Mutating an antibody Fv against a CAP domain-containing protein

The target is a CAP domain-containing protein from Actinomycetes.

Target sequence: MTSLEKQVFDNVNAQRTANGCAALVVDASLQKAAHDYAAEMVRTHNFSHTSASGKSPTDRVKDAGYTRGGVGENIAMGFEGDPNGVVNNATYGWMSSSGHRANILNCGYTRTGVGYDSGNIDPNYADGSWVQVFG

Starting Fv, numbered sequentially along each chain: VH: QVQLVESGGNVVQPGRSLRLSCTASGFTVRDYDMHWVRQAPDKGLEWVAIIKYEDGDKFYADSVKGRFTISRDNSKDTLYLQMNSLRAEDTAVYYCAKGASSRAPHGPFDVWGQGTTVTVSS VL: DIQMTQSPSTLSASVGDRVTITCRASQSVLSYLAWYQQKPGKAPKLLIYKASNLESGVPSRFSGSGSGTEFTLTISGLQPDDFATYYCQQSYSLFTFGQGTKVEIK

Folding the sequences together gives this model.
């Protein structure tokens, strides 16, 4: 887990504990899946929960060795390497999106991984690629 | 060709309602952040509202919260602004504007409509 | 709420001049700042995005710089077509415009 990935992880856990959920712990397989997918979205210029090769978040975590079920995924592009912005920005942060917020505040998740890649998903405007997976 | 065309501007009394429309062509509205921006006579630009791509989350300037509602009809590639409880200070040319990149946050507004004029007076 | 302050509000210049317009944000907006040109009776036109990137079709005499809280728009070799009002706009959190800078002929 890189420094920026850890800062996203810490910001998400701060939101979880402030809202009555237990803090998540890093899972090695979820971490690998998240990190690899952040880079893959840059490489393929494909911003989607379904990868360019047709794989779902569940498929990707299985490929990384995750054996439990019930995964969630938040993705984002942009934010210029600003981990607080990814989670907390009032307009575009995950906590300001109903679907992304629902994943962060799902108290049934106990495990996570966070991925960041500095490359461009959108060649004109993208300034970073971010993935969080939950299990 | 990418184009935005506003309609529905009118002269109305304070306290009344008005609905503006913005028809898009040359792109799929659902894929982009869409905005309303207004400009009072001889004044600067004021951002009014956004509806975000795909998920449709909405945000408003404080000056219009609780009175204005942004919405879209993706089947018609049309953006709307429902304006309730209109006040004299809402008098302006209203522009719709497109965020520059599909699914990218923080984008500039690269395409603007011609504007439609709303006048709120007694 | 992020406030954007432009200076000057009005400037007088001659064709060929180098003009600089500044924009200050009340808190960091990273590089999420755009510049627009507006002529009377017309919609604004995008000039610069992400602080320093020139929009397609905009003359190279326009340039932008800055990050965080301080930004500049520079017009090198002002042309007759450049007499207009210019706005900065942050898009980091919500979308706030500066109050505008009118560039007038001297």
């Amino acid at each position: 887990m890189t420094s920026l990935e850890k800062q996203v992880f810490d910001n998400v856990n701060a939101q979880r504990t402030a809202n009555g959920c237990a803090a998540l712990v890093v899972d090695a397989s979820l971490q690998k899946a998240a990190h690899d997918y952040a880079a893959e979205m840059v490489r393929t210029h494909n911003f989607s929960h379904t990868s360019a090769s047709g794989k779902s978040p569940t498929d990707r975590v299985k490929d990384a060795g995750y054996t439990r079920g019930g995964v969630g995924e938040n993705i984002a592009m942009g934010f210029e390497g600003d981990p607080n912005g990814v989670v907390n920005n009032a307009t575009y942060g995950w906590m300001s999106s109903s679907g992304h917020r629902a994943n962060i505040l799902n108290c049934g998740y106990t495990r996570t991984g966070v991925g960041y890649d500095s490359g461009n998903i959108d060649p004109n405007y993208a300034d970073g690629s971010w993935v969080q997976v939950f299990g | 060709q990418v184009q935005l065309v506003e309609s529905g501007g009118n002269v109305v009394q304070p306290g009344r309602s008005l609905r503006l429309s913005c028809t898009a062509s040359g792109f799929t509205v659902r894929d982009y952040d869409m905005h309303w921006v207004r400009q009072a006579p001889d004044k600067g630009l004021e951002w009014v509202a956004i509806i975000k791509y795909e998920d449709g989350d909405k945000f408003y300037a404080d000056s219009v919260k609780g009175r204005f509602t942004i919405s879209r009809d993706n089947s018609k590639d049309t953006l709307y602004l429902q304006m309730n409880s209109l006040r004299a200070e809402d008098t302006a040319v209203y522009y719709c504007a497109k965020g520059a990149s599909s699914r990218a946050p923080h984008g500039p507004f690269d395409v603007w409509g011609q504007g439609t004029t709303v006048t709120v007076s007694s | 709420d992020i406030q954007m302050t432009q200076s000057p509000s009005t400037l007088s210049a001659s064709v060929g001049d180098r003009v600089t317009i500044t924009c200050r944000a009340s808190q960091s907006v990273l590089s999420y700042l755009a510049w627009y040109q507006q002529k009377p009776g017309k919609a604004p036109k995008l000039l610069i995005y992400k602080a320093s990137n020139l929009e397609s079709g905009v003359p190279s005499r326009f340039s932008g710089s800055g990050s965080g809280t301080e930004f500049t728009l520079t017009i090198s070799g002002l042309q007759p077509d450049d007499f207009a009002t210019y706005y900065c706009q942050q898009s980091y959190s919500l979308f706030t415009f500066g109050q505008g800078t009118k560039v007038e002929i001297k």

All structures and binding outcomes here are computed predictions, not measurements.

Step 1. Does the variant with asparagine in place of heavy-chain Lys52 and lysine in place of heavy-chain Ala104 outperform the starting design? Prediction: No, it underperforms, and only improvements carry forward. Lys52 hydrogen-bonds to the target's Thr91 backbone and rests against its Tyr92, while asparagine does neither. Lys104 gains a salt bridge to target Asp122, but heavy-chain Ala100 and Pro108 leave target Tyr125. The losses may outweigh the new charge pair.

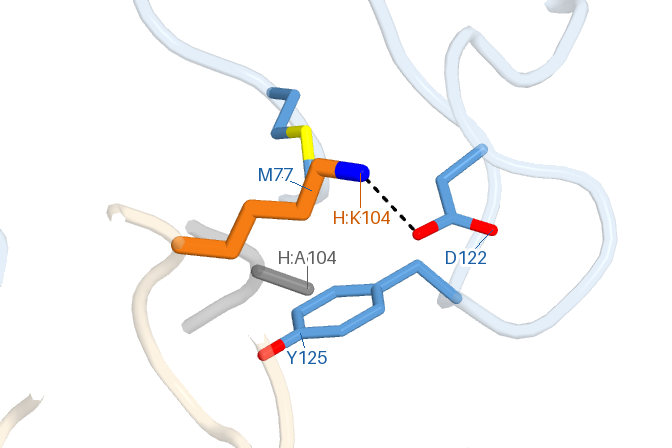
Lysine (orange) in place of heavy-chain Ala104 (gray), with target Met77, Asp122 and Tyr125 (blue). Here and below, any dashes link polar atoms that lie close in one sampled model; the text follows the consensus of the predictions, so the two can differ.

Step 2. Are threonines in place of heavy-chain Arg103 and Gly107 bad news for binding? Prediction: No, good news: modelled binding rises, and both enter the working design. Position 103 gives up packing against target Phe47, while Thr107 meets target Tyr125, where glycine had no lasting contact. Covering that ring may help, though either mutation could be responsible.

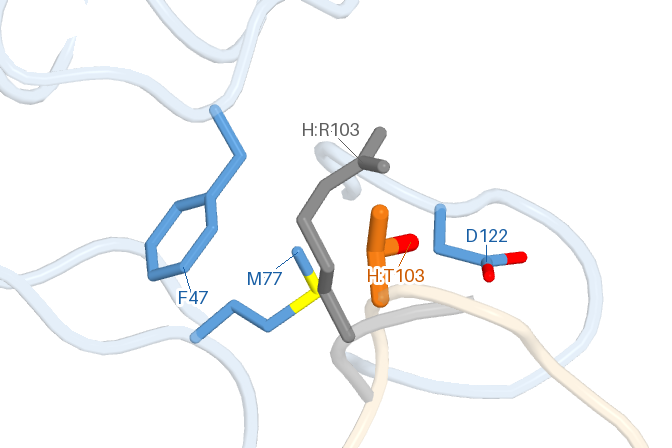
Threonine in place of heavy-chain Arg103, with target Phe47, Met77 and Asp122.

Step 3. Would lysine in place of light-chain Asn53 and histidine in place of light-chain Phe95 be an improvement? Prediction: Yes, an improvement, and both are kept. Asn53 only grazes target Asn124, whereas the longer lysine hydrogen-bonds to the backbone there and at target Pro123. Histidine trades packing against target Thr91 and Tyr92 for a hydrogen bond to that tyrosine, which loses its bond with heavy-chain Asp33.

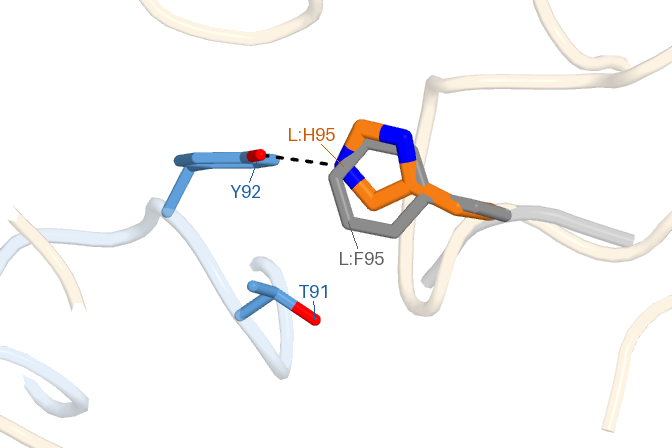
Histidine in place of light-chain Phe95, with target Thr91 and Tyr92.

Step 4. Does the variant with phenylalanine in place of light-chain Lys50 and proline in place of light-chain Tyr92 outperform the working design? Prediction: No, it underperforms by a wide margin. Phenylalanine lies against target Asn124 and Tyr125 but forfeits salt bridges to target Glu80 and Asp127. Proline drops the hydrogen bond to target Asp82. Taking partners from these acids is probably costly, and proline may also strain its loop.

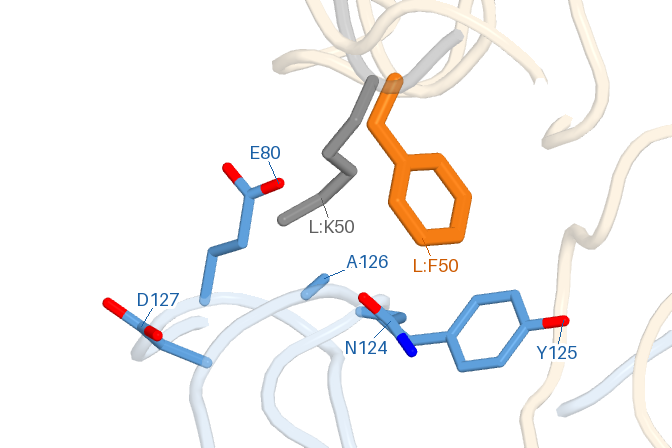
Phenylalanine in place of light-chain Lys50, with target Glu80, Asn124, Tyr125 and Asp127.

Step 5. Are leucine in place of light-chain Lys53 and glycine in place of light-chain Tyr92 bad news? Prediction: Yes, computed binding suffers. Leucine cannot make lysine's hydrogen bonds to the target backbone. Glycine keeps a backbone bond to target Asn89 but loses target Asp82, and its flexibility may loosen the loop.

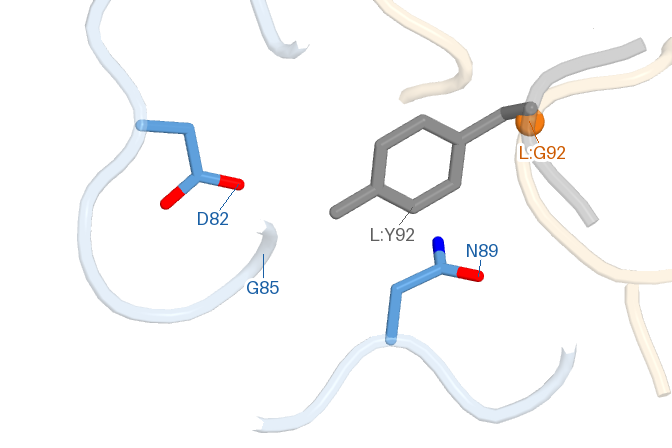
Glycine in place of light-chain Tyr92, with target Asp82, Gly85 and Asn89.

Step 6. Would phenylalanine in place of light-chain Tyr49 and tryptophan in place of light-chain Leu94 improve the working design? Prediction: No, roughly equal. Phenylalanine still sits against target Asn124 and Tyr125, suggesting the hydroxyl is dispensable. Tryptophan retains the backbone bond to target Thr91 and adds contact with target Ala90, without evident benefit.

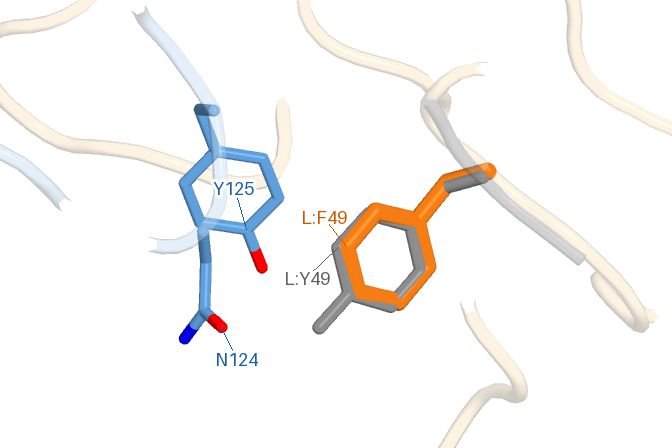
Phenylalanine in place of light-chain Tyr49, with target Asn124 and Tyr125.

Step 7. Does the variant with arginine in place of heavy-chain Tyr53 and serine in place of heavy-chain Thr107 outperform the working design? Prediction: No, they perform alike. Tyr53 only brushes target Phe47, and arginine finds no stable partner. Serine loses the packing against target Tyr125, so that contact alone may not explain step 2.

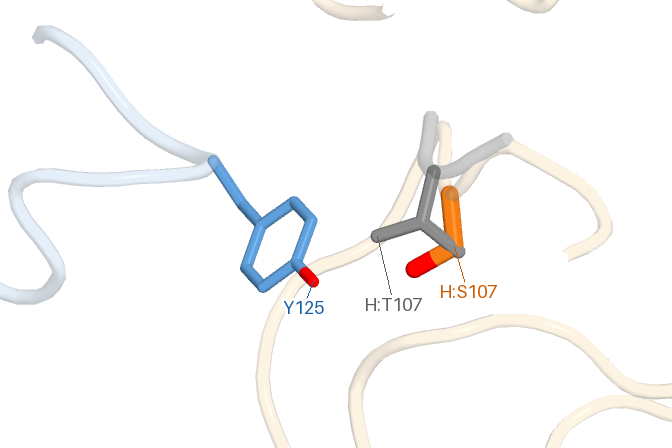
Serine in place of heavy-chain Thr107, with target Tyr125.

Step 8. Are phenylalanine in place of heavy-chain Ser101 and serine in place of light-chain Lys53 bad news? Prediction: No, the news is neutral. Phenylalanine stays against target Tyr125 but cannot hydrogen-bond to target Asp122, and Ser53 falls out of contact. New bonds from heavy-chain His106 and light-chain Lys50 to target Tyr125 may compensate.

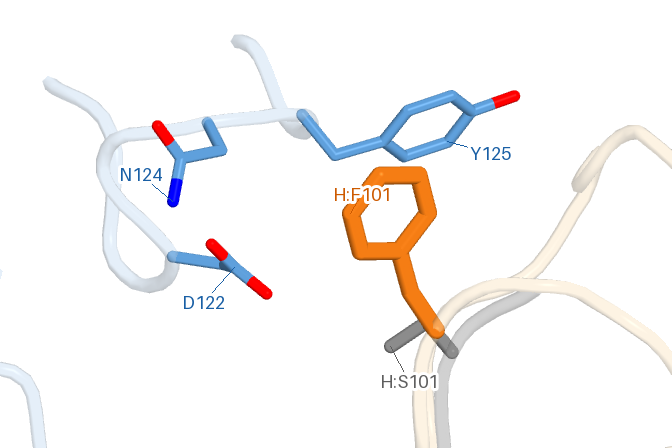
Phenylalanine in place of heavy-chain Ser101, with target Asp122, Asn124 and Tyr125.

Step 9. Would methionine in place of light-chain Leu30 and asparagine in place of light-chain Tyr92 be an improvement? Prediction: No, about equal. Methionine keeps contact with target Glu80 but not Phe79. Asparagine exchanges the bond to target Asp82 for a side-chain bond to target Asn89, possibly a compensation that proline and glycine cannot offer.

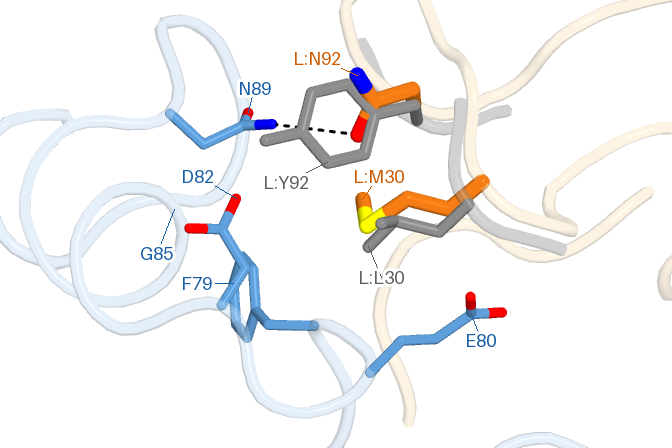
Asparagine and methionine in place of light-chain Tyr92 and Leu30, with target Phe79, Glu80, Asp82 and Asn89.

Step 10. Does the variant with leucine in place of light-chain Lys53 and histidine in place of light-chain Ser93 outperform the working design? Prediction: No, it underperforms. Leucine again gives up the bonds to target Pro123 and Asn124. Ser93 hydrogen-bonds to both backbone and side chain of target Thr91, while the bulkier histidine keeps only the side-chain bond and touches target Ala90. Either mutation could be to blame.

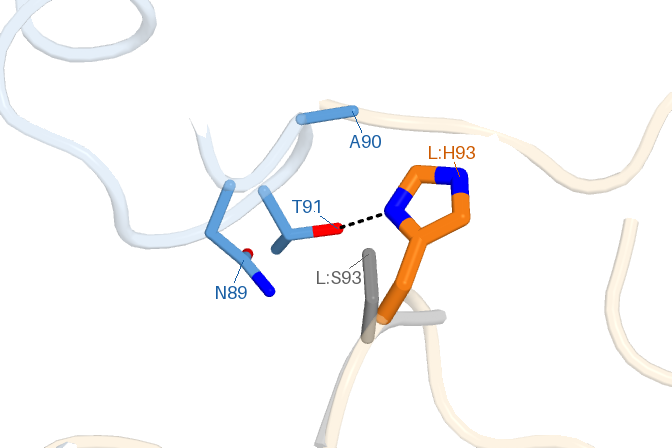
Histidine in place of light-chain Ser93, with target Asn89, Ala90 and Thr91.

Step 11. Are asparagine in place of heavy-chain Ala104 and leucine in place of light-chain Ser93 bad news? Prediction: Yes, binding is expected to suffer. Asn104 bonds to target Asp122, but heavy-chain Ser101 lets go of it, so little may be gained. Leucine leans on target Ala90 and, lacking a hydroxyl, loses serine's bonds to target Thr91.

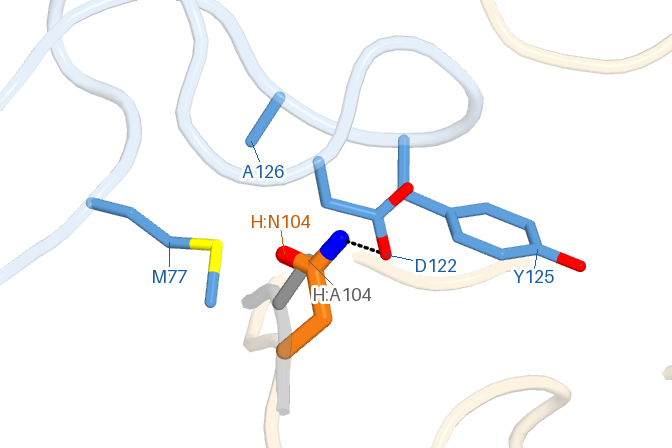
Asparagine in place of heavy-chain Ala104, with target Met77, Asp122 and Tyr125.

Step 12. Would isoleucine in place of heavy-chain Pro105 and lysine in place of light-chain Ser31 improve the working design? Prediction: No, roughly equal. Isoleucine stays against target Tyr92 and swaps one nonpolar neighbour, target Met77, for another, Phe79. Lysine loses serine's hydrogen bonds to target Glu80 and scarcely reaches target Asp127.

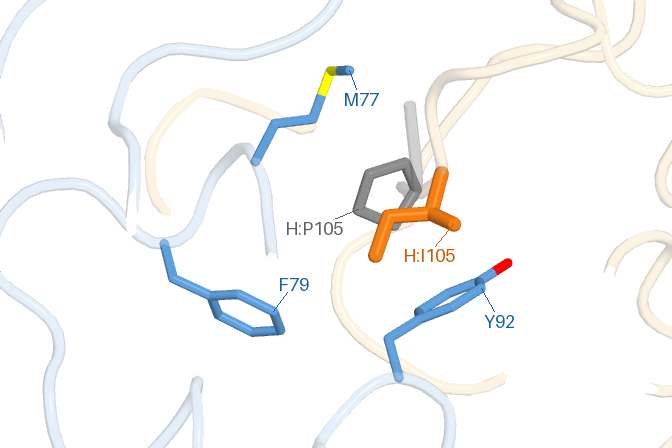
Isoleucine in place of heavy-chain Pro105, with target Met77, Phe79 and Tyr92.

Step 13. Does the variant with tryptophan in place of heavy-chain Pro105 and serine in place of light-chain Tyr49 outperform the working design? Prediction: No, they perform alike. Tryptophan leaves target Met77 and spreads across target Phe47, Ala76, Phe79, Tyr92 and His100. Serine keeps contact with target Tyr125 but not Asn124. Gains and losses may cancel.

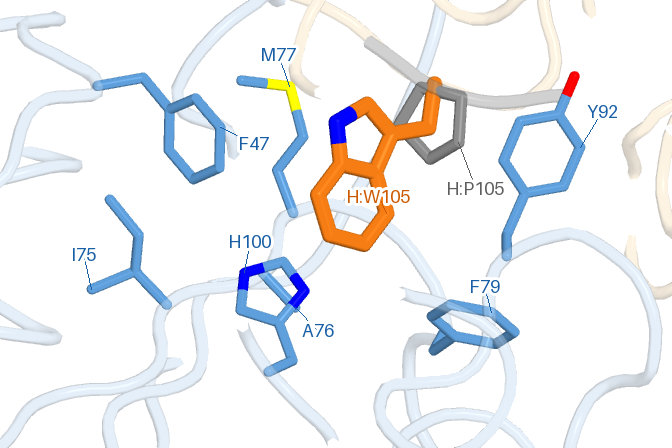
Tryptophan in place of heavy-chain Pro105, with target Phe47, Met77, Phe79, Tyr92 and His100.

Step 14. Are methionine in place of heavy-chain His106 and lysine in place of light-chain Ser31 bad news? Prediction: No, good news: modelled binding rises, and both are kept. Methionine preserves histidine's packing against target Phe79 and Tyr92 and adds target Gly78. Lys31 again loses the bonds to target Glu80. A flexible, nonpolar side chain fitting this aromatic patch seems the likelier cause, though methionine is never tested alone.

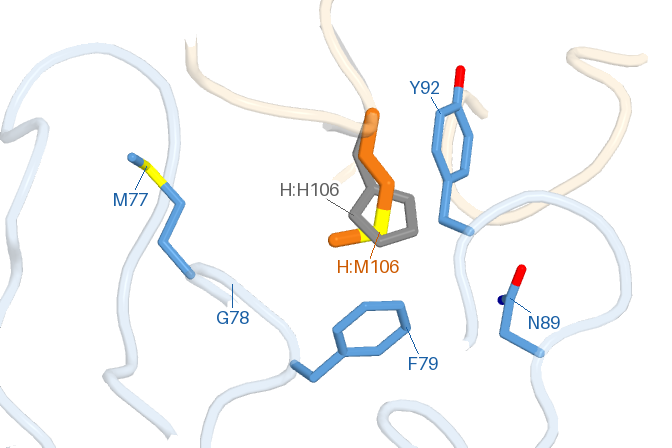
Methionine in place of heavy-chain His106, with target Gly78, Phe79 and Tyr92.

The best design combines heavy-chain Thr103, Met106 and Thr107 with light-chain Lys31, Lys53 and His95. It is predicted to be far better than the start, with a confidently modelled interface.

Final sequence: VH: QVQLVESGGNVVQPGRSLRLSCTASGFTVRDYDMHWVRQAPDKGLEWVAIIKYEDGDKFYADSVKGRFTISRDNSKDTLYLQMNSLRAEDTAVYYCAKGASSTAPMTPFDVWGQGTTVTVSS VL: DIQMTQSPSTLSASVGDRVTITCRASQSVLKYLAWYQQKPGKAPKLLIYKASKLESGVPSRFSGSGSGTEFTLTISGLQPDDFATYYCQQSYSLHTFGQGTKVEIK

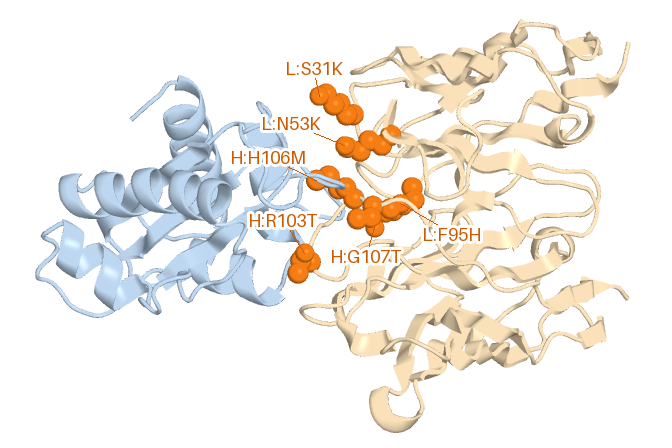
The final complex, with the target pale blue, the binder pale orange and the mutated side chains as orange spheres.

What does this target want from a binder? The predictions favor packing around its aromatic residues. Heavy-chain Pro105 and Met106 supply nonpolar cover for the patch around target Met77, Phe79 and Tyr92, while light-chain His95 hydrogen-bonds to that tyrosine. Heavy-chain Ala100, Ser101, Thr107 and Pro108 join light-chain Tyr49 around target Tyr125.

They also favor polar partners nearby: a positive charge at light-chain 50 for target Asp127, lysine at light-chain 53 beside target Asn124, a hydrogen-bonding side chain at light-chain 92, and light-chain Ser93 and heavy-chain Lys52 for target Thr91.

Because the mutations come in pairs, the warnings are tentative. The predictions disfavor phenylalanine at light-chain 50, leucine at light-chain 53, proline or glycine at light-chain 92, asparagine at heavy-chain 52, and larger residues at light-chain 93 or heavy-chain 104. Extra aromatic bulk brings no predicted gain in the pairs tried.